The starting design was a 93-residue helical minibinder that rested its first and fourth helices against a largely helical face of the target, a bacterial anti-sigma factor antagonist. All structures and binding effects described here were computed, and none was measured.

Target sequence: MNFDVTEERGVILIILNGEMVGGPDATALSEKLHDLITDNKKKIMLDMSEVRWMNSSGLGILIGALNTIRKADGNLKLFGLTDKPRHLLKITQLDKVFDICQTKEEAIDQFV

Starting design: DVEEKAAKFVEAFIEFDGSDNSVEDLFEIVEALKELLENTDISEDEKKELLKELEEILDEIEGEELNSEELLDMAFDLFDIYIKVMEAAEENQ

This is the structural model for those sequences.
Amino acid sequence: MNFDVTEERGVILIILNGEMVGGPDATALSEKLHDLITDNKKKIMLDMSEVRWMNSSGLGILIGALNTIRKADGNLKLFGLTDKPRHLLKITQLDKVFDICQTKEEAIDQFV
Amino acid sequence: DVEEKAAKFVEAFIEFDGSDNSVEDLFEIVEALKELLENTDISEDEKKELLKELEEILDEIEGEELNSEELLDMAFDLFDIYIKVMEAAEENQ
């Protein structure tokens, strides 16, 4: 899994690509989130539309991101969930924990 | 019910990031998982297997002083069990 980072209308967009299965990808994302928080960038949205598969370690990446951002009094939103990640979030009850939007525009509108 | 017990597990687990956590925080996750398993409609054989996995993790906790990395690894081992419980519960519904 890799990711691209952009900013749109004062909100950081992180675009996730590939399978969320843990490993070095968790470290890279965690480091990026800490850098963003140090720069006082605390409005963050994850585009998950290119993530077709996720396991428990991948879900741990999302939880770690949430905790990191919450500790900094930021806000994390997810959008573009595909079938497998959506199912995993639902059966684990984490769909009630994450702030899930349908589209990028919906997520941005809730920040601004 | 299963939904209420799952929510309690999630609340305990999402607070766990390893940096400011203790063995007591890990035991809170364990207790929530035990309550969930007792309230889940799965076969007795599957329940026994999941309890065995849980007890193996508990033996590691009680026998050692754990650093932050070890505590986090064990929390994710417990989360893997949680996922197995929730998948089994879905199959029985």

On binder helix 1, V10 lay against target L94, F13 against I63, and I14 against I63 and V97. Flanking these, E3 and D17 formed salt bridges to target K96 and K71. On helix 4, F76, F79 and I83 covered the region around target S56, L59 and G60, and M86 met target I91. Binder D80, Y82 and E90 hydrogen-bonded to target S56, the T92 backbone and H87, respectively. Each mutant was compared with the parent sequence, meaning the best design up to that point.

S19→D, in a binder loop, left predicted binding about the same. The serine had only grazed target K71, whereas aspartate formed a salt bridge with it. Exposed charge pairs often contribute little, which may apply here. The mutation was not kept.

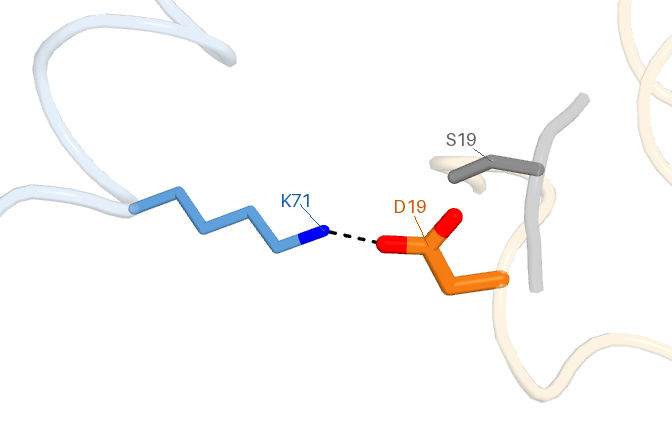
S19→D beside target K71, with the old side chain in gray, the new one in orange and the target residue in blue. Throughout, dashed lines are the polar contacts of just the one model drawn; the text counts only contacts that most of the models share.

A7→L/E38→D/K84→D was predicted to bind better and became the parent sequence. On helix 1, leucine just reached target Q93 and V97, where alanine had made no lasting contact. Binder positions 38 and 84, on helices 2 and 4, stayed off the interface. The longer side chain at 7 is a plausible contributor, though it was not tested alone.

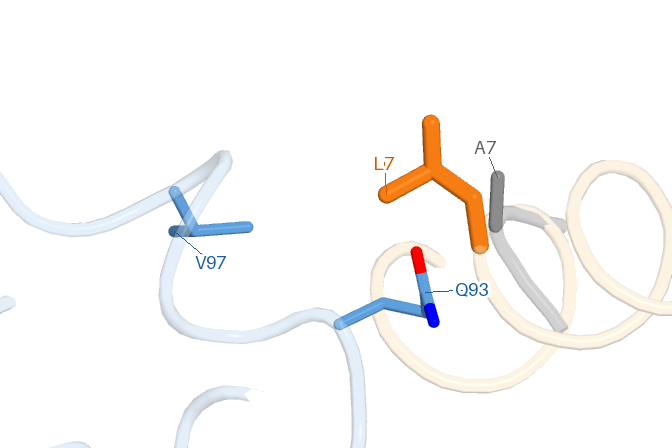
A7→L with target Q93 and V97.

E3→D/A6→V/M86→F gave a large predicted loss. D3 kept the salt bridge to target K96, V6 pressed on Q93, and F86 spread across I91, T92 and Q93. However, binder V10 lost target L94, and I14 lost V97. Added bulk near Q93 may have levered helix 1 away from these hydrophobic residues.

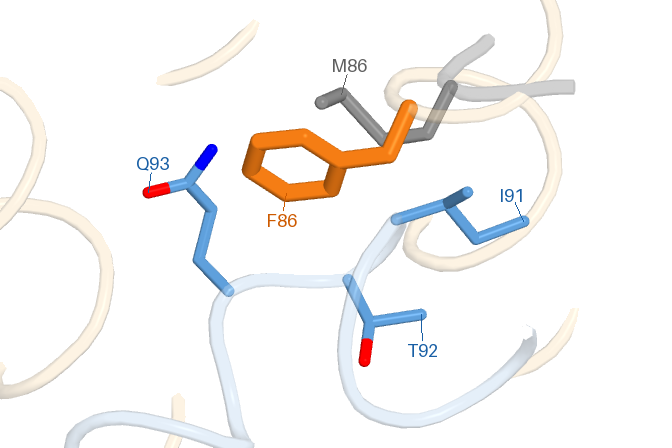
M86→F with target I91, T92 and Q93.

The I14→A/F79→M mutant was expected to be a weaker binder. A14 retained a backbone hydrogen bond to target N67 but no longer reached V97. M79 held target L59 and added S56, and further contacts appeared elsewhere. These apparently did not make up for a smaller side chain at 14, the missing ring at 79, or both.

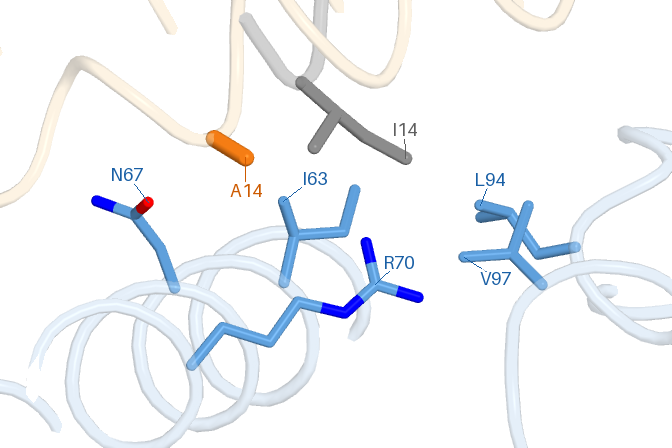
I14→A with target I63, N67, L94 and V97.

F13→D/Y82→H/E90→R was predicted to bind far worse. The complex could not be modelled reliably, so the new contacts are unknown. In the parent sequence, F13 covered target I63, Y82 engaged T92, and E90 lay lightly against H87 and I91. Placing a charge beside nonpolar I63 was one likely cost.

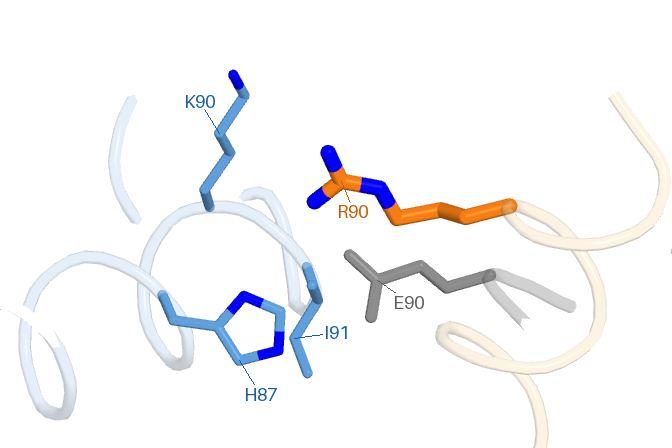
E90→R with target H87, K90 and I91.

F79→L/Y82→W/E90→Q, all on helix 4, brought a large predicted loss, and no dependable binding mode emerged. The mutations shrank the side chain on target L59, enlarged the one on T92 and removed a charge near H87. Together they may have spoiled the fit of this helix.

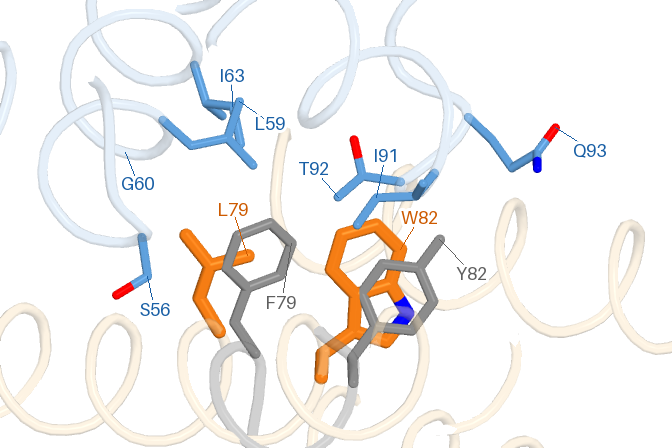
F79→L and Y82→W with target S56, L59, I91 and T92.

V10→S, on helix 1, produced a predicted gain and was carried forward. Serine preserved the contact with target L94 and added a hydrogen bond to the T92 backbone. Binder E3 also settled against target Q93, and F79 against S56. A small hydroxyl seems to suit this spot because it can satisfy a backbone polar group, which valine cannot.

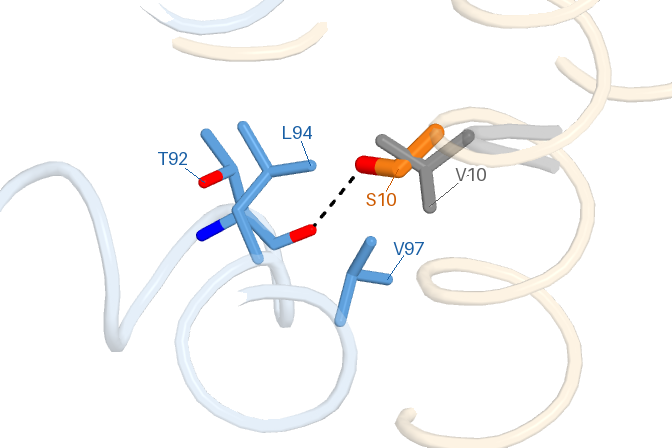
V10→S with target T92, L94 and V97.

With E87→L, on helix 4, the design was predicted to bind worse. Both side chains rested on target I91, so the local contacts did not explain the result. Farther away, binder D17 traded target I63 and N67 for a salt bridge to K71, and G18 lost its backbone hydrogen bond to K71, suggesting a less favorable seating.

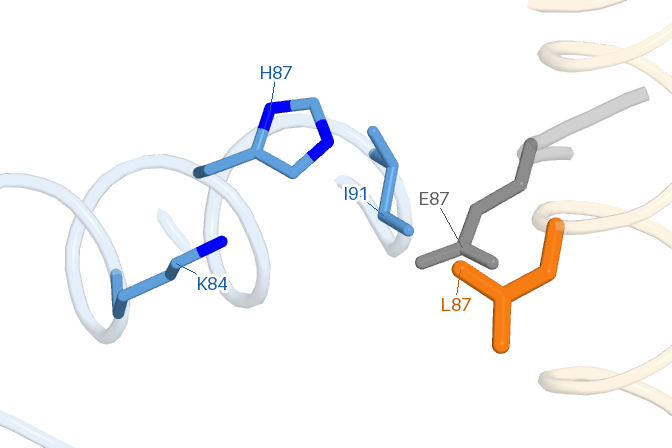
E87→L with target K84, H87 and I91.

I14→F/D80→S/E87→D was expected to be a much weaker binder and could not be placed on the target with confidence. Binder I14 had fitted against target I63 and V97, D80 had hydrogen-bonded to S56, and E87 had met I91. The ring may have been too bulky, or the shorter helix 4 side chains may have missed their partners.

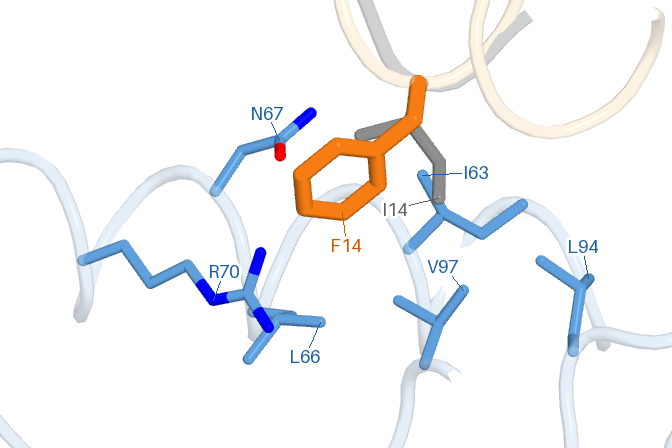
I14→F with target I63, L66, N67 and V97.

Y82→F, on helix 4, was predicted to bind better and entered the parent sequence. Removing the hydroxyl eliminated a hydrogen bond to the target T92 backbone, but the ring stayed against T92, and binder I14 gained contact with target L94. With S10 already bonded to that backbone, the tyrosine hydroxyl may have cost more to bury than it returned.

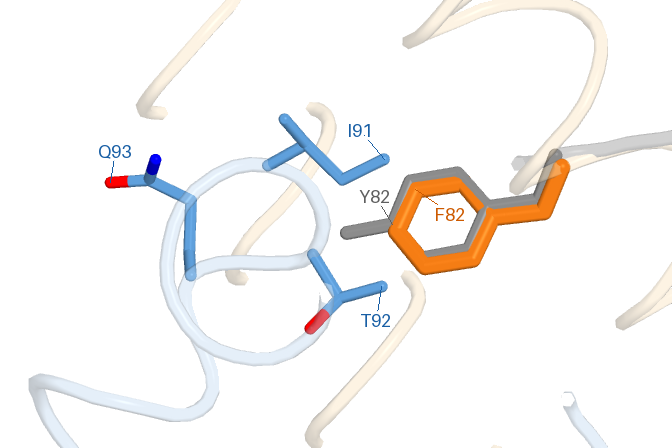
Y82→F with target I91, T92 and Q93.

F13→Y/L50→F yielded a predicted gain, and both mutations were kept. Y13 lay on target I63 as phenylalanine had, while position 50, on helix 3, remained away from the target. Binder F76 shifted from target G60 to S56 and S57, and F79 left S56. These contacts offered no clear explanation, and neither mutation can be credited alone.

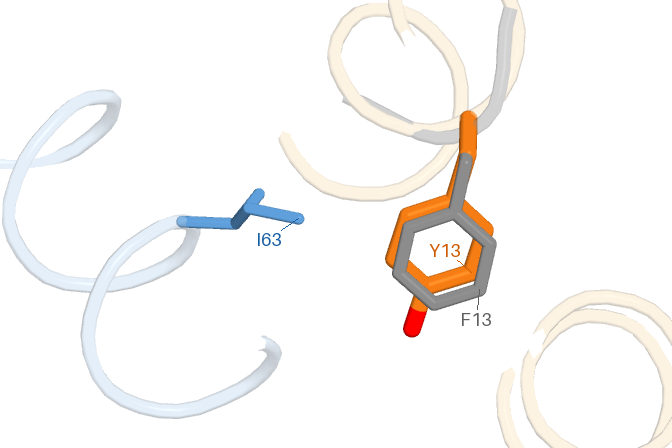
F13→Y with target I63.

E3→P, near the start of helix 1, made no appreciable difference to predicted binding and was not adopted. Glutamate had rested against target Q93, which proline only brushed. That contact was probably worth little, and proline is often tolerated in the first turn of a helix.

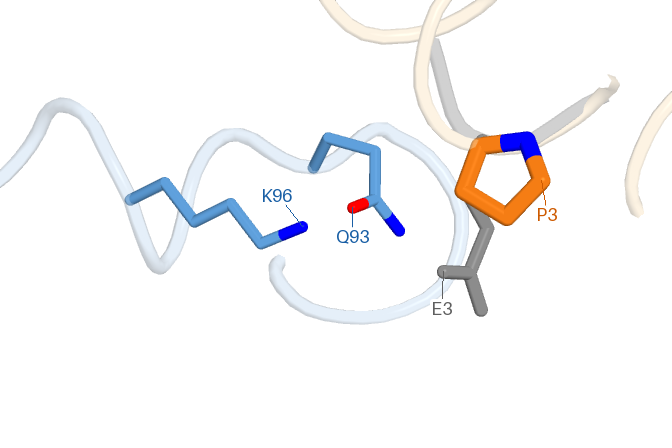
E3→P with target Q93 and K96.

For S10→E/D17→E, the predicted loss was large, and the bound arrangement became uncertain. S10 had bonded to the target T92 backbone beside L94, while D17 had touched I63 and bonded to N67. A long, charged side chain probably fitted poorly where valine and serine had been accommodated, although lengthening residue 17 may also have mattered.

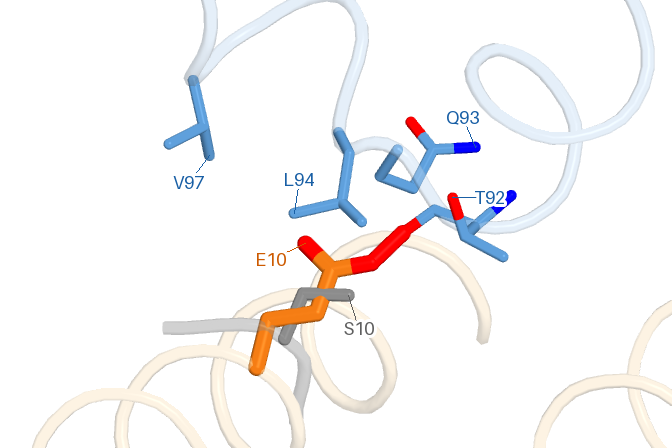
S10→E with target T92, Q93, L94 and V97.

The L7→Q/Y13→L/E87→S mutant was predicted to bind far worse. Q7 kept target K96 but lost Q93, L13 fell away from I63, and position 87 still only skimmed I91. Binder D17 and G18 also lost their hold on target I63, N67 and K71. New contacts, including a salt bridge from binder E11 to target R70, did not compensate. An aromatic ring at 13 may help seat this end of helix 1.

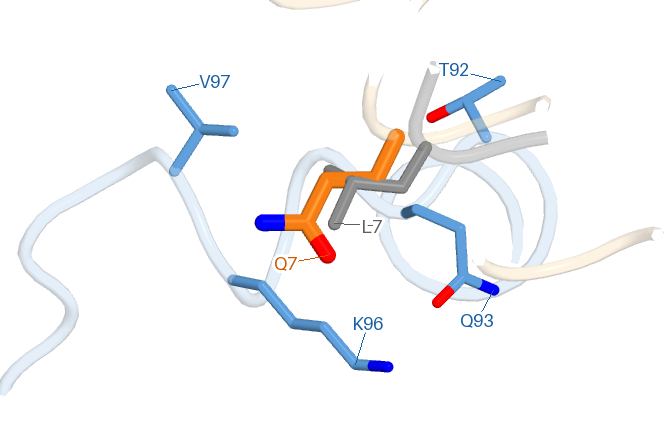
L7→Q with target T92, Q93, K96 and V97.

D17→L/T40→V/F76→Y was expected to be a stronger binder and replaced the parent sequence. L17 gave up the hydrogen bond to target N67 but stayed on I63. Binder loop position 40 remained out of contact, and Y76 withdrew from target S56 and S57. Meanwhile, binder E3 regained its salt bridge to target K96, and F79 exchanged I63 for S56. Leucine is a more natural neighbor for I63 than aspartate, which may explain part of the combined effect.

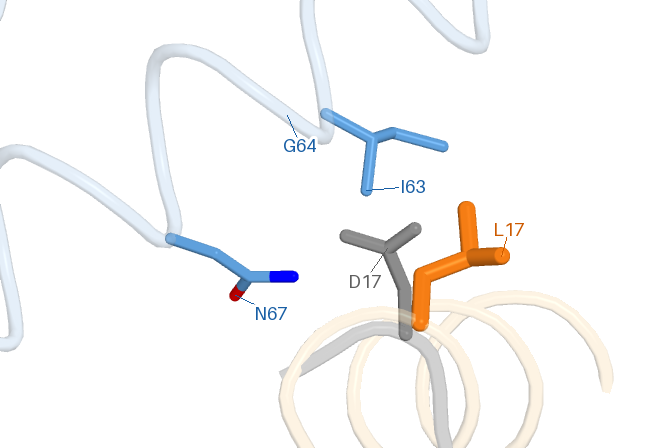
D17→L with target I63, G64 and N67.

E3→P, made in this new parent sequence, left predicted binding essentially unchanged and was set aside. Proline lost the salt bridge to target K96 and made only glancing contact with it and Q93, suggesting that this peripheral charge pair was dispensable.

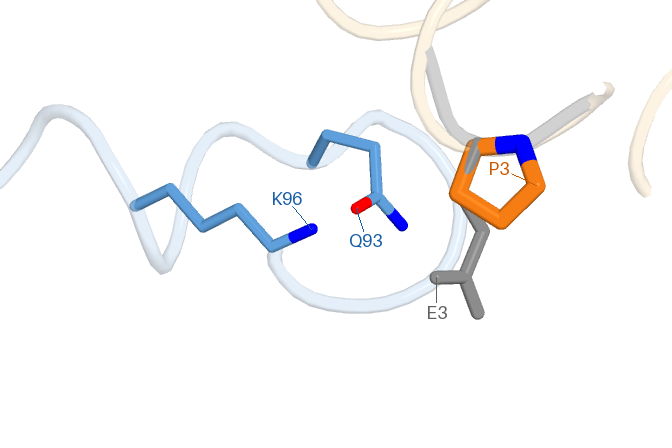
E3→P with target Q93 and K96.

A6→R/I83→L led to a large predicted loss, with no trustworthy model of the complex. A6 had sat at the edge of target I91, T92 and Q93, and I83 had rested on S56. Arginine may have crowded the former site, or leucine's different branching may have disturbed the latter.

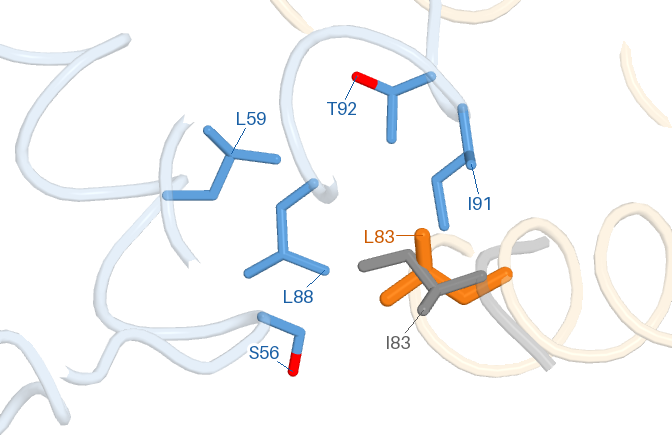
I83→L with target S56, L59, L88, I91 and T92.

The best design overall carried A7→L/V10→S/F13→Y/D17→L/E38→D/T40→V/L50→F/F76→Y/Y82→F/K84→D. It was predicted to bind far better than the starting design, and its interface was modelled with confidence.

Final design: DVEEKALKFSEAYIEFLGSDNSVEDLFEIVEALKELLDNVDISEDEKKEFLKELEEILDEIEGEELNSEELLDMAYDLFDIFIDVMEAAEENQ

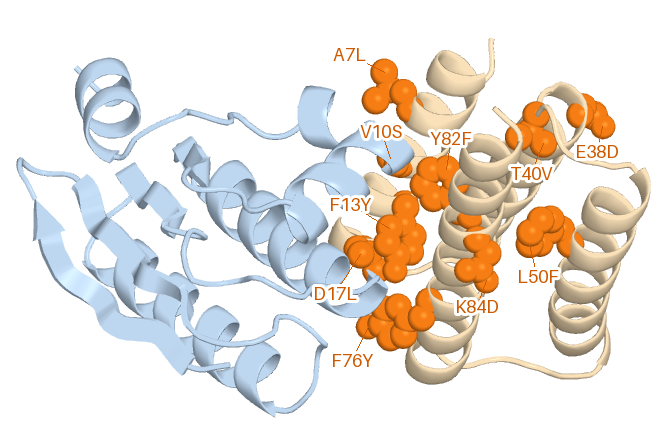
The final complex, with the target in pale blue, the binder in pale orange and side chains that differ from the start as orange spheres.

Against this target, the predictions favored a binder whose helix 1 covers target I63, L94 and V97, with an aromatic residue at 13, isoleucine at 14 and leucine at 17, plus leucine at 7 beside target Q93. Backbone hydrogen bonds from binder I14 and G18 to target N67 and K71 bordered this patch. On helix 4, the favored design placed F79 and I83 over the target S56 and L59 region and M86 and E87 on I91, while D80 and E90 hydrogen-bonded to S56 and H87. The clearest preferences came from single mutations: a small hydrogen-bonding serine at 10, phenylalanine over tyrosine at 82 once that serine was present, and glutamate over leucine at 87.

Peripheral salt bridges from binder positions 3 and 19 made little predicted difference. With less certainty, because the mutations came in groups, the predictions argued against charge at 10 or 13, loss of the ring at 13 or 79, extra bulk at 6, 82 or 86, a marked size change at 14, and replacing D80 or I83.